The target was a bacterial SH3 domain-containing protein, of which the sequence used here may represent a single domain. Its binding site was made up mostly of loops, with a few residues contributed by strands.

Target sequence: MKRALLTTTLAAAAAIALAPAASAGTVHEICAQDLYVRTQPAGVIIGTLYRGDHFELSRYSPSGDWAEGYAMGHVNQRGWIQAGWFC

The starting design was a minibinder of 70 residues: GPPEPPPPGWTPEWQQLHDLMDQANRLIGRDPAEARRILRRALRLARKLKHPGRRQDMLDAIEAARRAAQ

A model of the two together, with the target as the first chain:
């Protein structure tokens, strides 16, 4: 039950299983001293998060080495960070 | 600030690929022909990665950077 905040339950008693929403990701604190936010895994740097900033995790890349989500703090937008720096 | 430390378990080949991508990405707007040369080198190395997820991550990153350096 995902993308469909506006979905009626007509199809969705069973369709609670159908599609998807992003479960809203868990909001994590960043414990790295510096952590680049990028346009994609290994992509262009668009800003830097610092210890105490937050990140709402949406997904990991296929390798698990990169996390996509919403950065909150010194950068306030969607982007990619190296995984492994949540506390 | 200083570059991010590599996560534990990165191989030298994985690190080399990330260094090439950082080099190419810095050049996309300034010297796209050189960026494309670096990306061809990165592509040759990425194709040899044995880890499927790492190969997929890098193939996707290289494709996106090649489009940007067009």
């Amino acid at each position: 039950m995902k993308r469909a905040l506006l979905t009626t339950t007509l199809a969705a008693a069973a369709a609670i299983a159908l599609a998807p929403a992003a479960s809203a990701g868990t909001v994590h604190e960043i414990c790295a001293q510096d952590l680049y936010v990028r346009t994609q895994p290994a992509g262009v740097i668009i800003g830097t998060l610092y210890r105490g900033d937050h990140f709402e995790l949406s997904r990991y890349s296929p390798s698990g080495d990169w996390a996509e989500g919403y950065a909150m703090g010194h950068v306030n937008q969607r982007g990619w960070i190296q995984a492994g720096w949540f506390c | 600030g200083p570059p991010e430390p590599p996560p534990p378990g990165w191989t030298p080949e994985w690190q080399q690929l990330h260094d090439l991508m950082d080099q190419a990405n810095r050049l996309i707007g300034r010297d796209p022909a050189e960026a494309r040369r670096i990306l061809r080198r990165a592509l040759r190395l990425a194709r040899k990665l044995k880890h499927p997820g790492r190969r997929q991550d890098m193939l996707d990153a290289i494709e996106a950077a090649r489009r940007a350096a067009q």

On the target, the site included a loop running from Q40 to V44, a polar loop carrying S61, P62, S63 and D65, and the strand residues R38, W66 and Q82. The binder faced it with an N-terminal loop and helices 1 and 3. Each step made one swap in the best design so far. All structures and binding effects described here were computed, and none was measured in a laboratory.

## Step 1: M21Y

The M21Y variant was predicted to bind far less tightly than the starting design. In binder helix 1, M21 had rested against target A42, whereas with tyrosine the binder could not be placed reliably. A rigid ring may have fitted poorly where a flexible chain could adapt to the target loop.

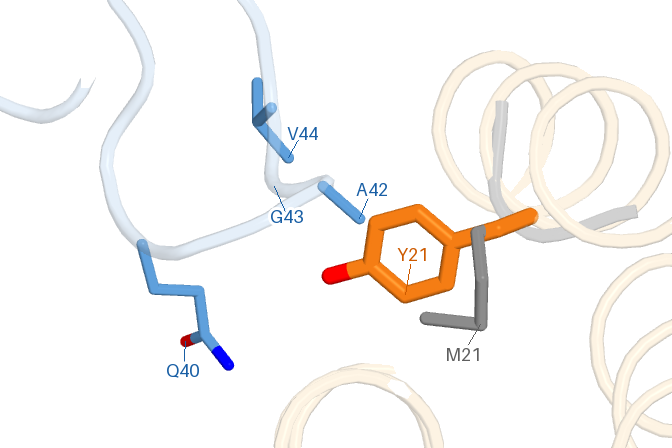
M21Y near target Q40, A42, G43 and V44, with the old side chain in gray, the new one in orange and target residues in blue. The close-ups each come from a single predicted structure, whose polar contacts are dashed; the description keeps to bonds found in a majority of the models.

## Step 2: D57L

Checked in silico, D57L looked like a large downgrade. D57, in binder helix 3, had hydrogen-bonded to target S61 and S63, including the S63 backbone. Leucine lay against target P41 and W66 instead, the binder shifted, and its W14 lost a hydrogen bond to target D65. The new nonpolar contacts apparently could not replace the polar ones.

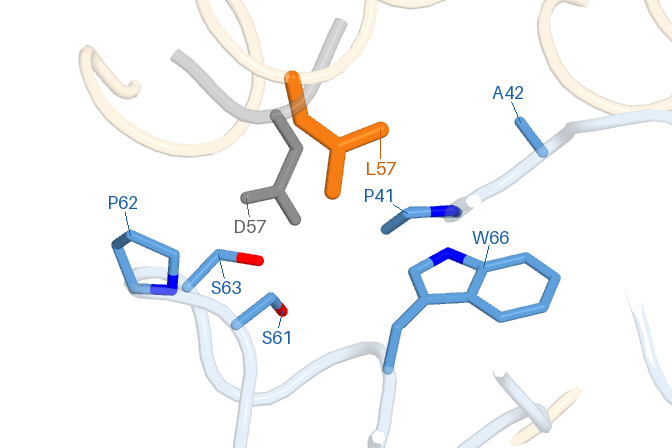
D57L among target P41, A42, S61, P62, S63 and W66.

## Step 3: E4I

In the model, the E4I variant associated less readily than the starting design. E4, in the binder's N-terminal loop, had formed a salt bridge with target R38 and a hydrogen bond to the Y36 backbone, while touching L35, Y36 and Q82. Isoleucine can make neither polar interaction and found no lasting contact. The binder moved, and its P5 left target W85.

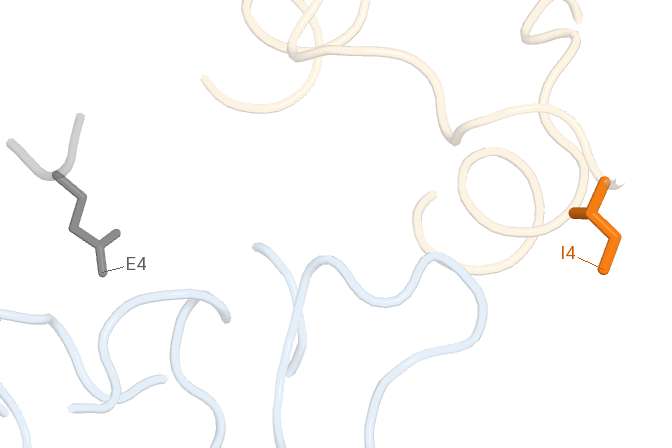
E4I with the old binder laid onto the new pose and no target residue near enough to draw.

## Step 4: A64Q

The A64Q variant was expected to bind less tightly than the starting design. In binder helix 3, alanine had only grazed target Q40, and glutamine packed against it. However, the binder shifted, separating its E4 from target L35 and Q82 and its P5 from target W85. Those losses probably outweighed the local gain.

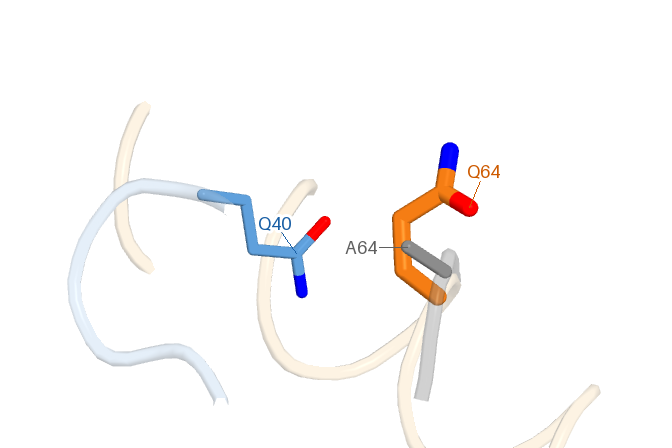
A64Q beside target Q40.

## Step 5: A61V

By computation, A61V looked like an upgrade, and the variant became the best design so far. A61, in binder helix 3, had scarcely reached target Q40, P41 and A42. Valine packed against Q40 and A42, although binder N25 lost contact with target G43. The two extra methyl groups plausibly filled a small gap beside this loop.

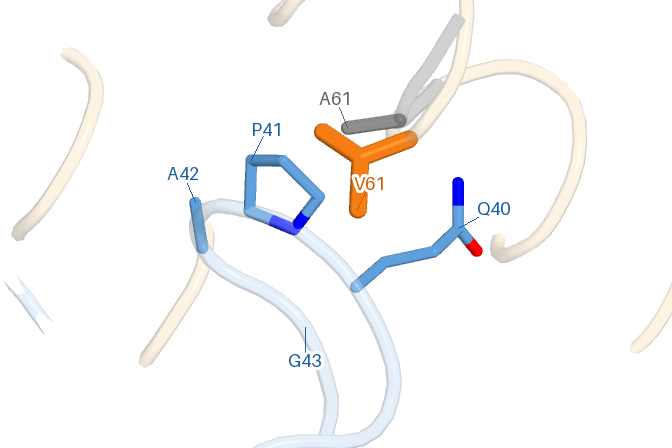
A61V beside target Q40, P41, A42 and G43.

## Step 6: Q56F

The Q56F variant was modelled as associating far less readily than the best design so far, which now carried A61V. Q56, in binder helix 3, had leaned on target P62. Aromatic rings often pack well against proline, but this variant gave no dependable binding arrangement, leaving the cause unclear.

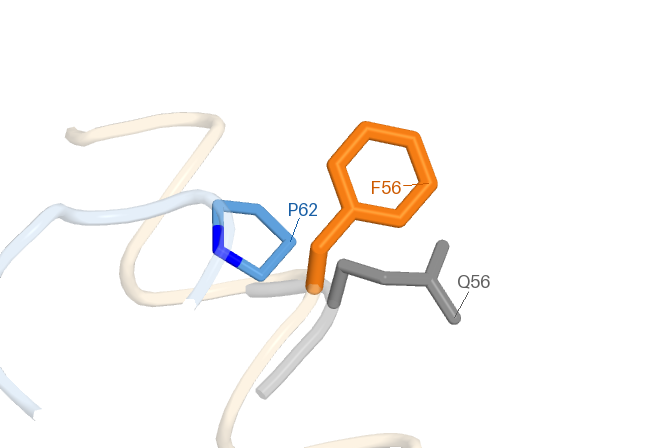
Q56F next to target P62.

## Step 7: H18N

The H18N variant was predicted to bind much less tightly than the best design so far. In that design, H18 of binder helix 1 packed against target A42 and W66 and hydrogen-bonded to W66. Asparagine only brushed both residues. Although also polar, it probably lacked the reach and flat surface of the histidine ring.

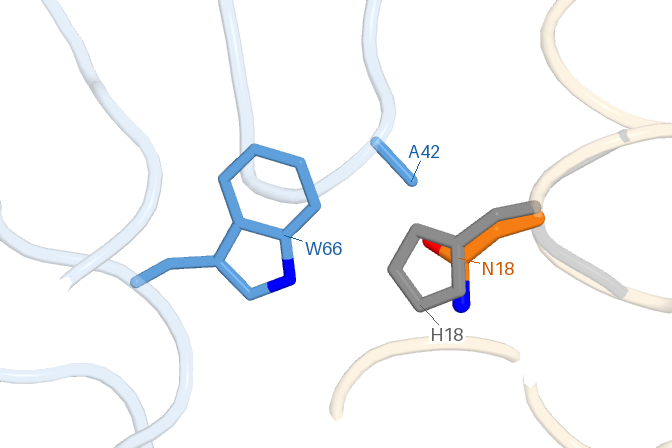
H18N with target A42 and W66.

## Step 8: G53M

Evaluated in silico, G53M appeared to be a major downgrade. G53, in binder helix 3, had made only glancing contact with target P62 and S63, and methionine left the binder's position uncertain. The absence of a side chain may have been what allowed the helix to approach this loop.

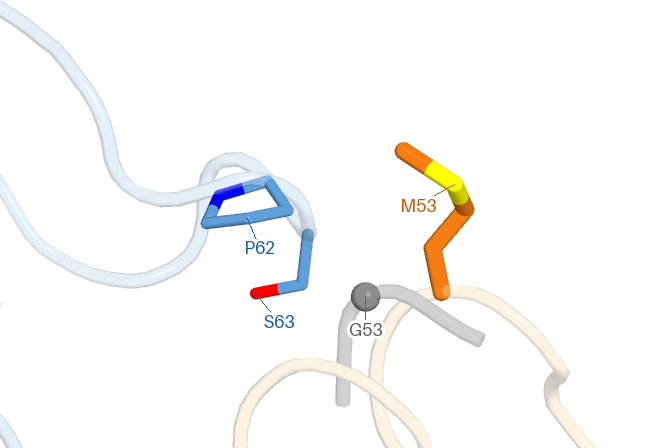
G53M near target P62 and S63.

## Step 9: G53K

In the prediction, the G53K variant associated far less readily than the best design so far. With lysine replacing the binder glycine beside target P62 and S63, no reliable complex emerged. A charged chain and a nonpolar one had now fared alike, which suggested a shortage of room.

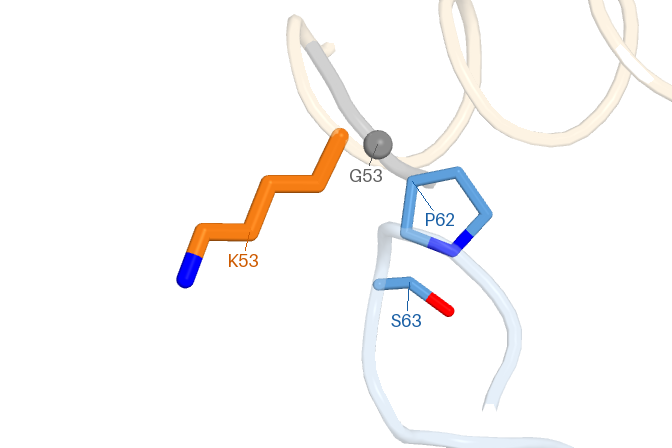
G53K near target P62 and S63.

## Step 10: W10Y

The W10Y variant was expected to bind far less tightly than the best design so far. W10, in the binder's N-terminal loop, had lain against target Q82. Tyrosine yielded no trustworthy placement, so aromatic character alone seemed insufficient, and the larger indole ring may have mattered.

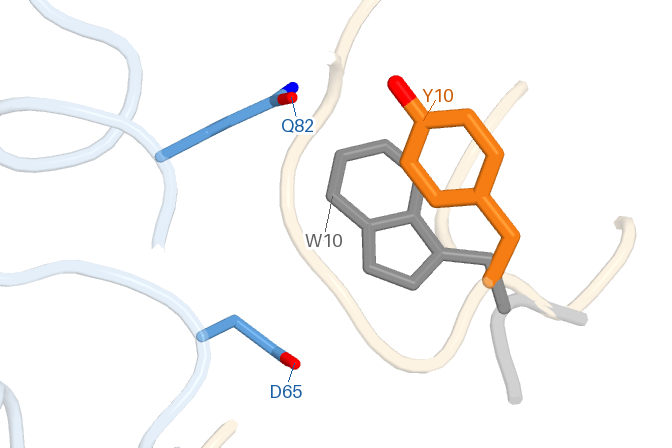
W10Y laid onto the earlier design's pose, with target D65 and Q82.

## Step 11: W10R

Checked computationally, W10R looked like a large downgrade. Arginine gave up the tryptophan's packing against target Q82 and held no stable contact of its own. The binder also shifted, bringing its D57 close to target D65, where the two negative charges probably repelled each other.

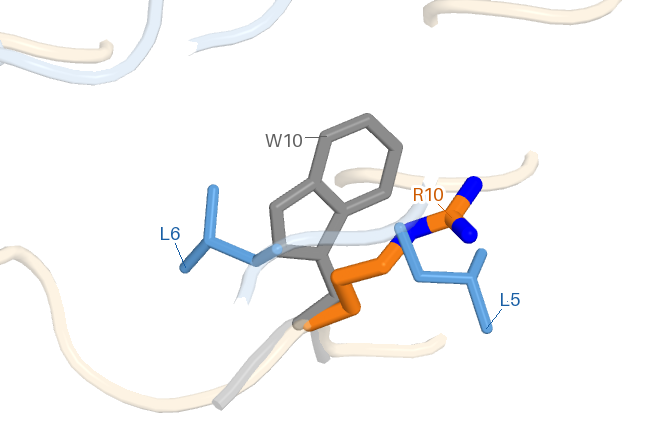
W10R with the old binder laid onto the new pose, showing target L5 and L6.

## Step 12: D57K

The modelled D57K variant associated much less readily than the best design so far. Binder D57 had packed against target P41 and S63 and hydrogen-bonded to S61 and S63. With lysine, the complex was poorly defined. Its longer, positive side chain cannot accept hydrogen bonds from serine hydroxyls or the backbone, a likely reason for the loss.

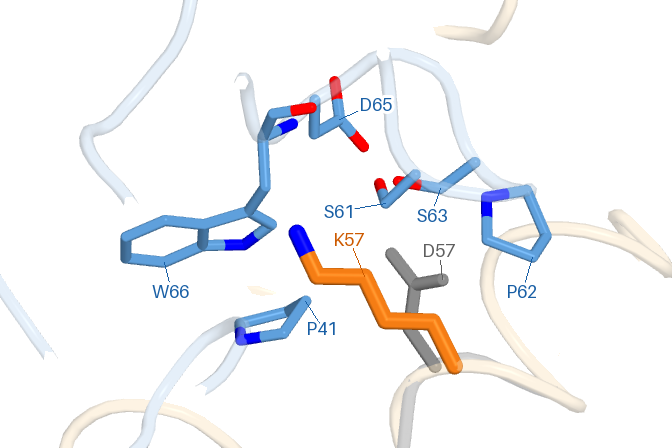
D57K laid onto the earlier design's pose, with target P41, S61, P62, S63, D65 and W66.

## Step 13: W14E

The W14E variant was predicted to bind far less tightly than the best design so far. W14, in binder helix 1, had donated a hydrogen bond to target D65, whereas glutamate made no persistent contact. Binder W10 picked up contacts with target D65 and W66, but binder H18 lost its hydrogen bond to W66, and binder M21 left target A42. Binder D57 also came close to D65. Replacing a donor with an acid probably suited this acidic patch poorly.

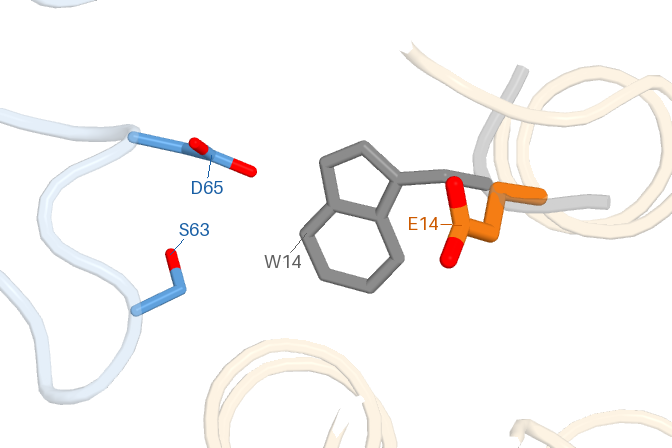
W14E near target S63 and D65.

## Step 14: D57Q

In silico, D57Q looked like a severe downgrade. Glutamine can form hydrogen bonds, yet it gave no credible arrangement in place of the binder aspartate that had engaged target S61 and S63. Together with the leucine and lysine results, this suggested that the loop favored aspartate's charge, its short reach, or both.

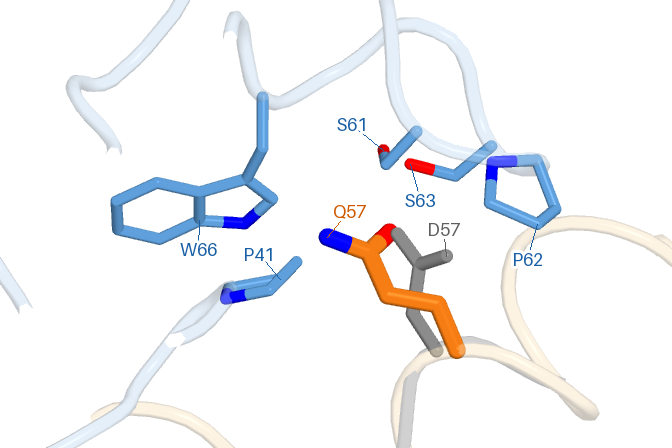
D57Q laid onto the earlier design's pose, with target P41, S61, P62, S63 and W66.

## Step 15: N25H

In the model, the N25H variant associated more readily than the best design so far, and the swap was carried forward with A61V. N25, in binder helix 1, had hydrogen-bonded to the backbone of target A42 and touched V44. Histidine gave up that bond but covered both G43 and V44, perhaps because a compact ring lies well against the exposed backbone at a glycine. Elsewhere, binder W10 gained a hydrogen bond to target D65, which may also have helped, while binder M21 parted from target A42.

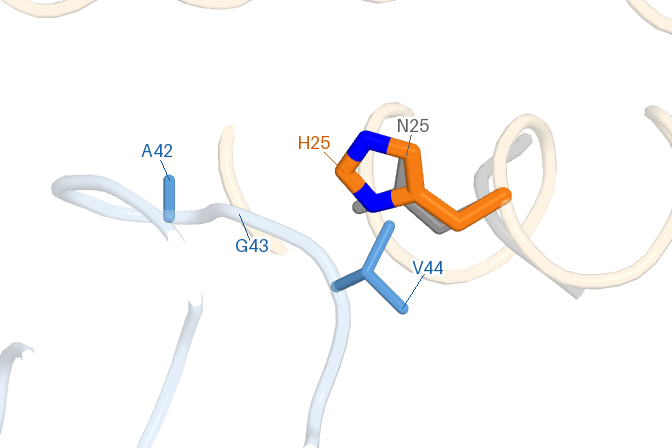
N25H beside target A42, G43 and V44.

## Step 16: W10R with H25 present

On the new background, the W10R variant was expected to bind far less tightly than the best design so far. Arginine hydrogen-bonded to target Q82 but lost the tryptophan's packing there and its bond to target D65. The binder shifted, its H18 lost the hydrogen bond to target W66, and its D57 again approached the like charge of D65. The new bond, and added contact between binder M58 and target A42, apparently did not compensate.

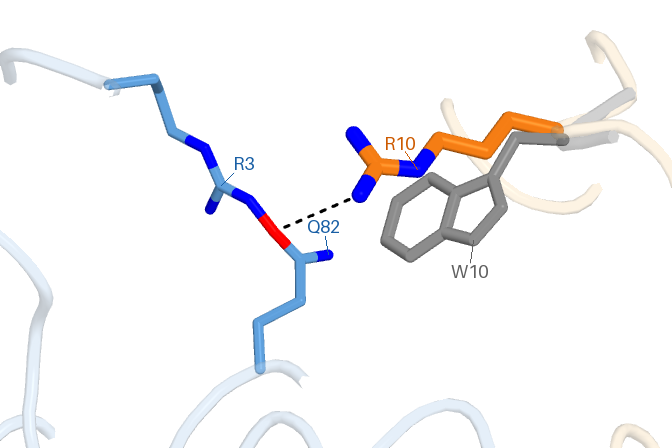
W10R with the old binder laid onto the new pose, showing target R3 and Q82.

## Step 17: H25Y

Assessed by computation, H25Y looked like a large downgrade. Binder H25 had sat against target G43 and V44, but tyrosine left the binding mode unresolved. Since histidine had outperformed the smaller asparagine, the position seemed to accommodate a ring only up to a certain size.

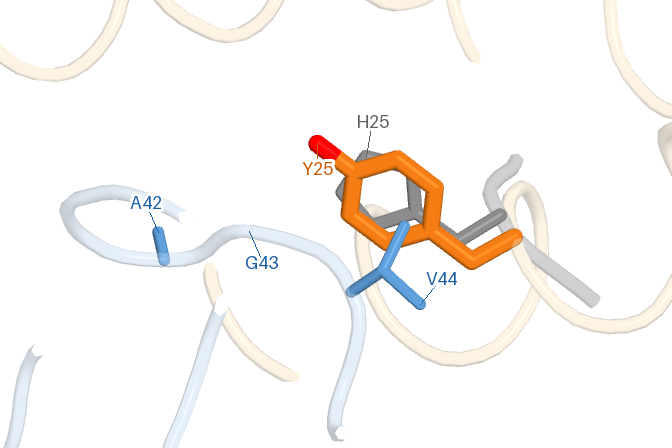
H25Y beside target A42, G43 and V44.

## Step 18: V61A

The V61A variant was modelled as associating far less readily than the best design so far. Restoring the binder's original alanine reduced the packing against target Q40 and A42 to a light touch. Binder M58 reached A42, but binder W10 and H18 lost their hydrogen bonds to target D65 and W66, and binder R54 left target S63. Valine therefore may have helped seat the wider interface.

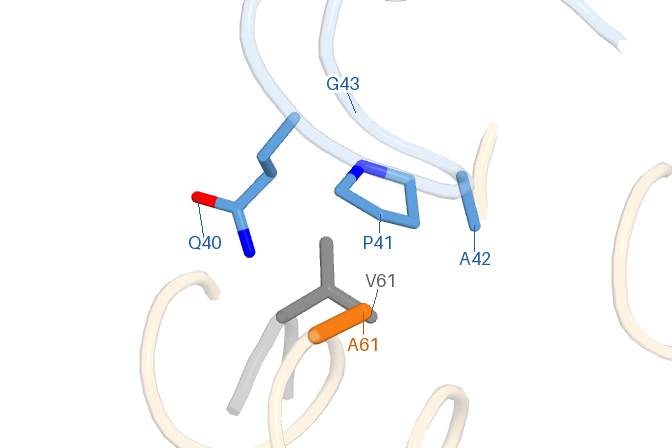
V61A beside target Q40, P41, A42 and G43.

## Step 19: R54I

The R54I variant was predicted to bind much less tightly than the best design so far. R54, in binder helix 3, had packed against target S63 and formed a salt bridge with D65. With isoleucine, the binder had no well-supported position, plausibly because a short, uncharged side chain could not pair with that acid.

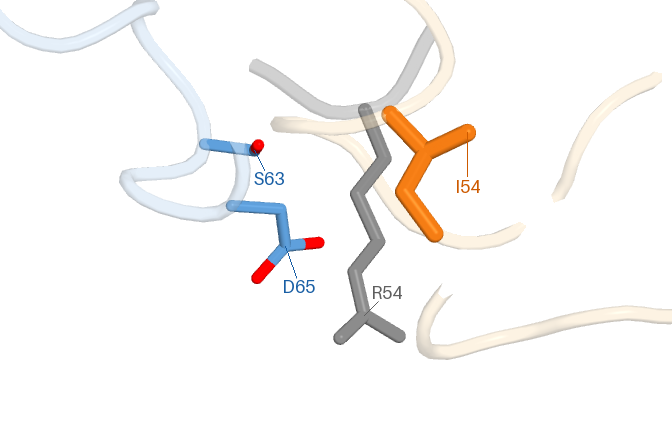
R54I near target S63 and D65.

## The resulting design

The best design overall was A61V/N25H. It was predicted to bind far better than the starting design, and its interface was modelled with confidence.

Final sequence: GPPEPPPPGWTPEWQQLHDLMDQAHRLIGRDPAEARRILRRALRLARKLKHPGRRQDMLDVIEAARRAAQ

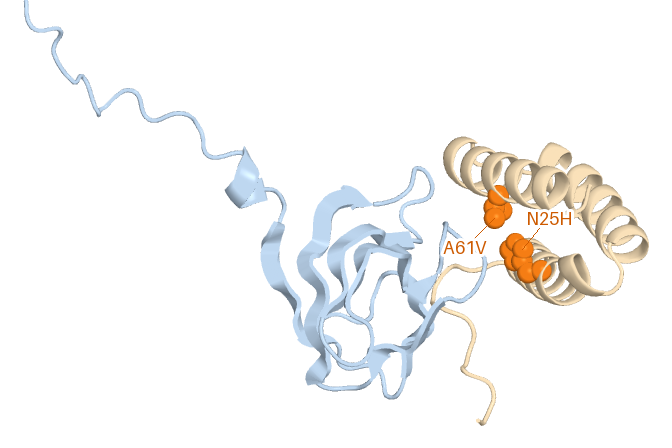
The whole final complex, with the target in pale blue, the binder in pale orange and the A61V/N25H side chains as orange spheres.

## What the target favors in a binder

At the target's S61–D65 loop, the predictions favored closely matched polar partners: a short acid at binder position 57 for the serines, arginine at 54 for D65, and tryptophans at 10 and 14 to donate hydrogen bonds to that same acid. Against the strands, binder W10 covered target Q82, and binder H18 supplied both a ring and a hydrogen bond for target W66. Binder D22 paired with target R38, although it was never varied. Glutamate was preferred to isoleucine at binder position 4 in the starting design, but was not among the final contacts.

At the target's Q40–V44 loop, the predictions favored modest increases in size, with valine at binder position 61 and histidine at 25. They disfavored large aromatic replacements at binder positions 21, 25 and 56, long side chains in place of G53, and glutamine at 64. They also argued against removing the binder's partners for the target serines, W66 or D65, and against bringing more negative charge near D65.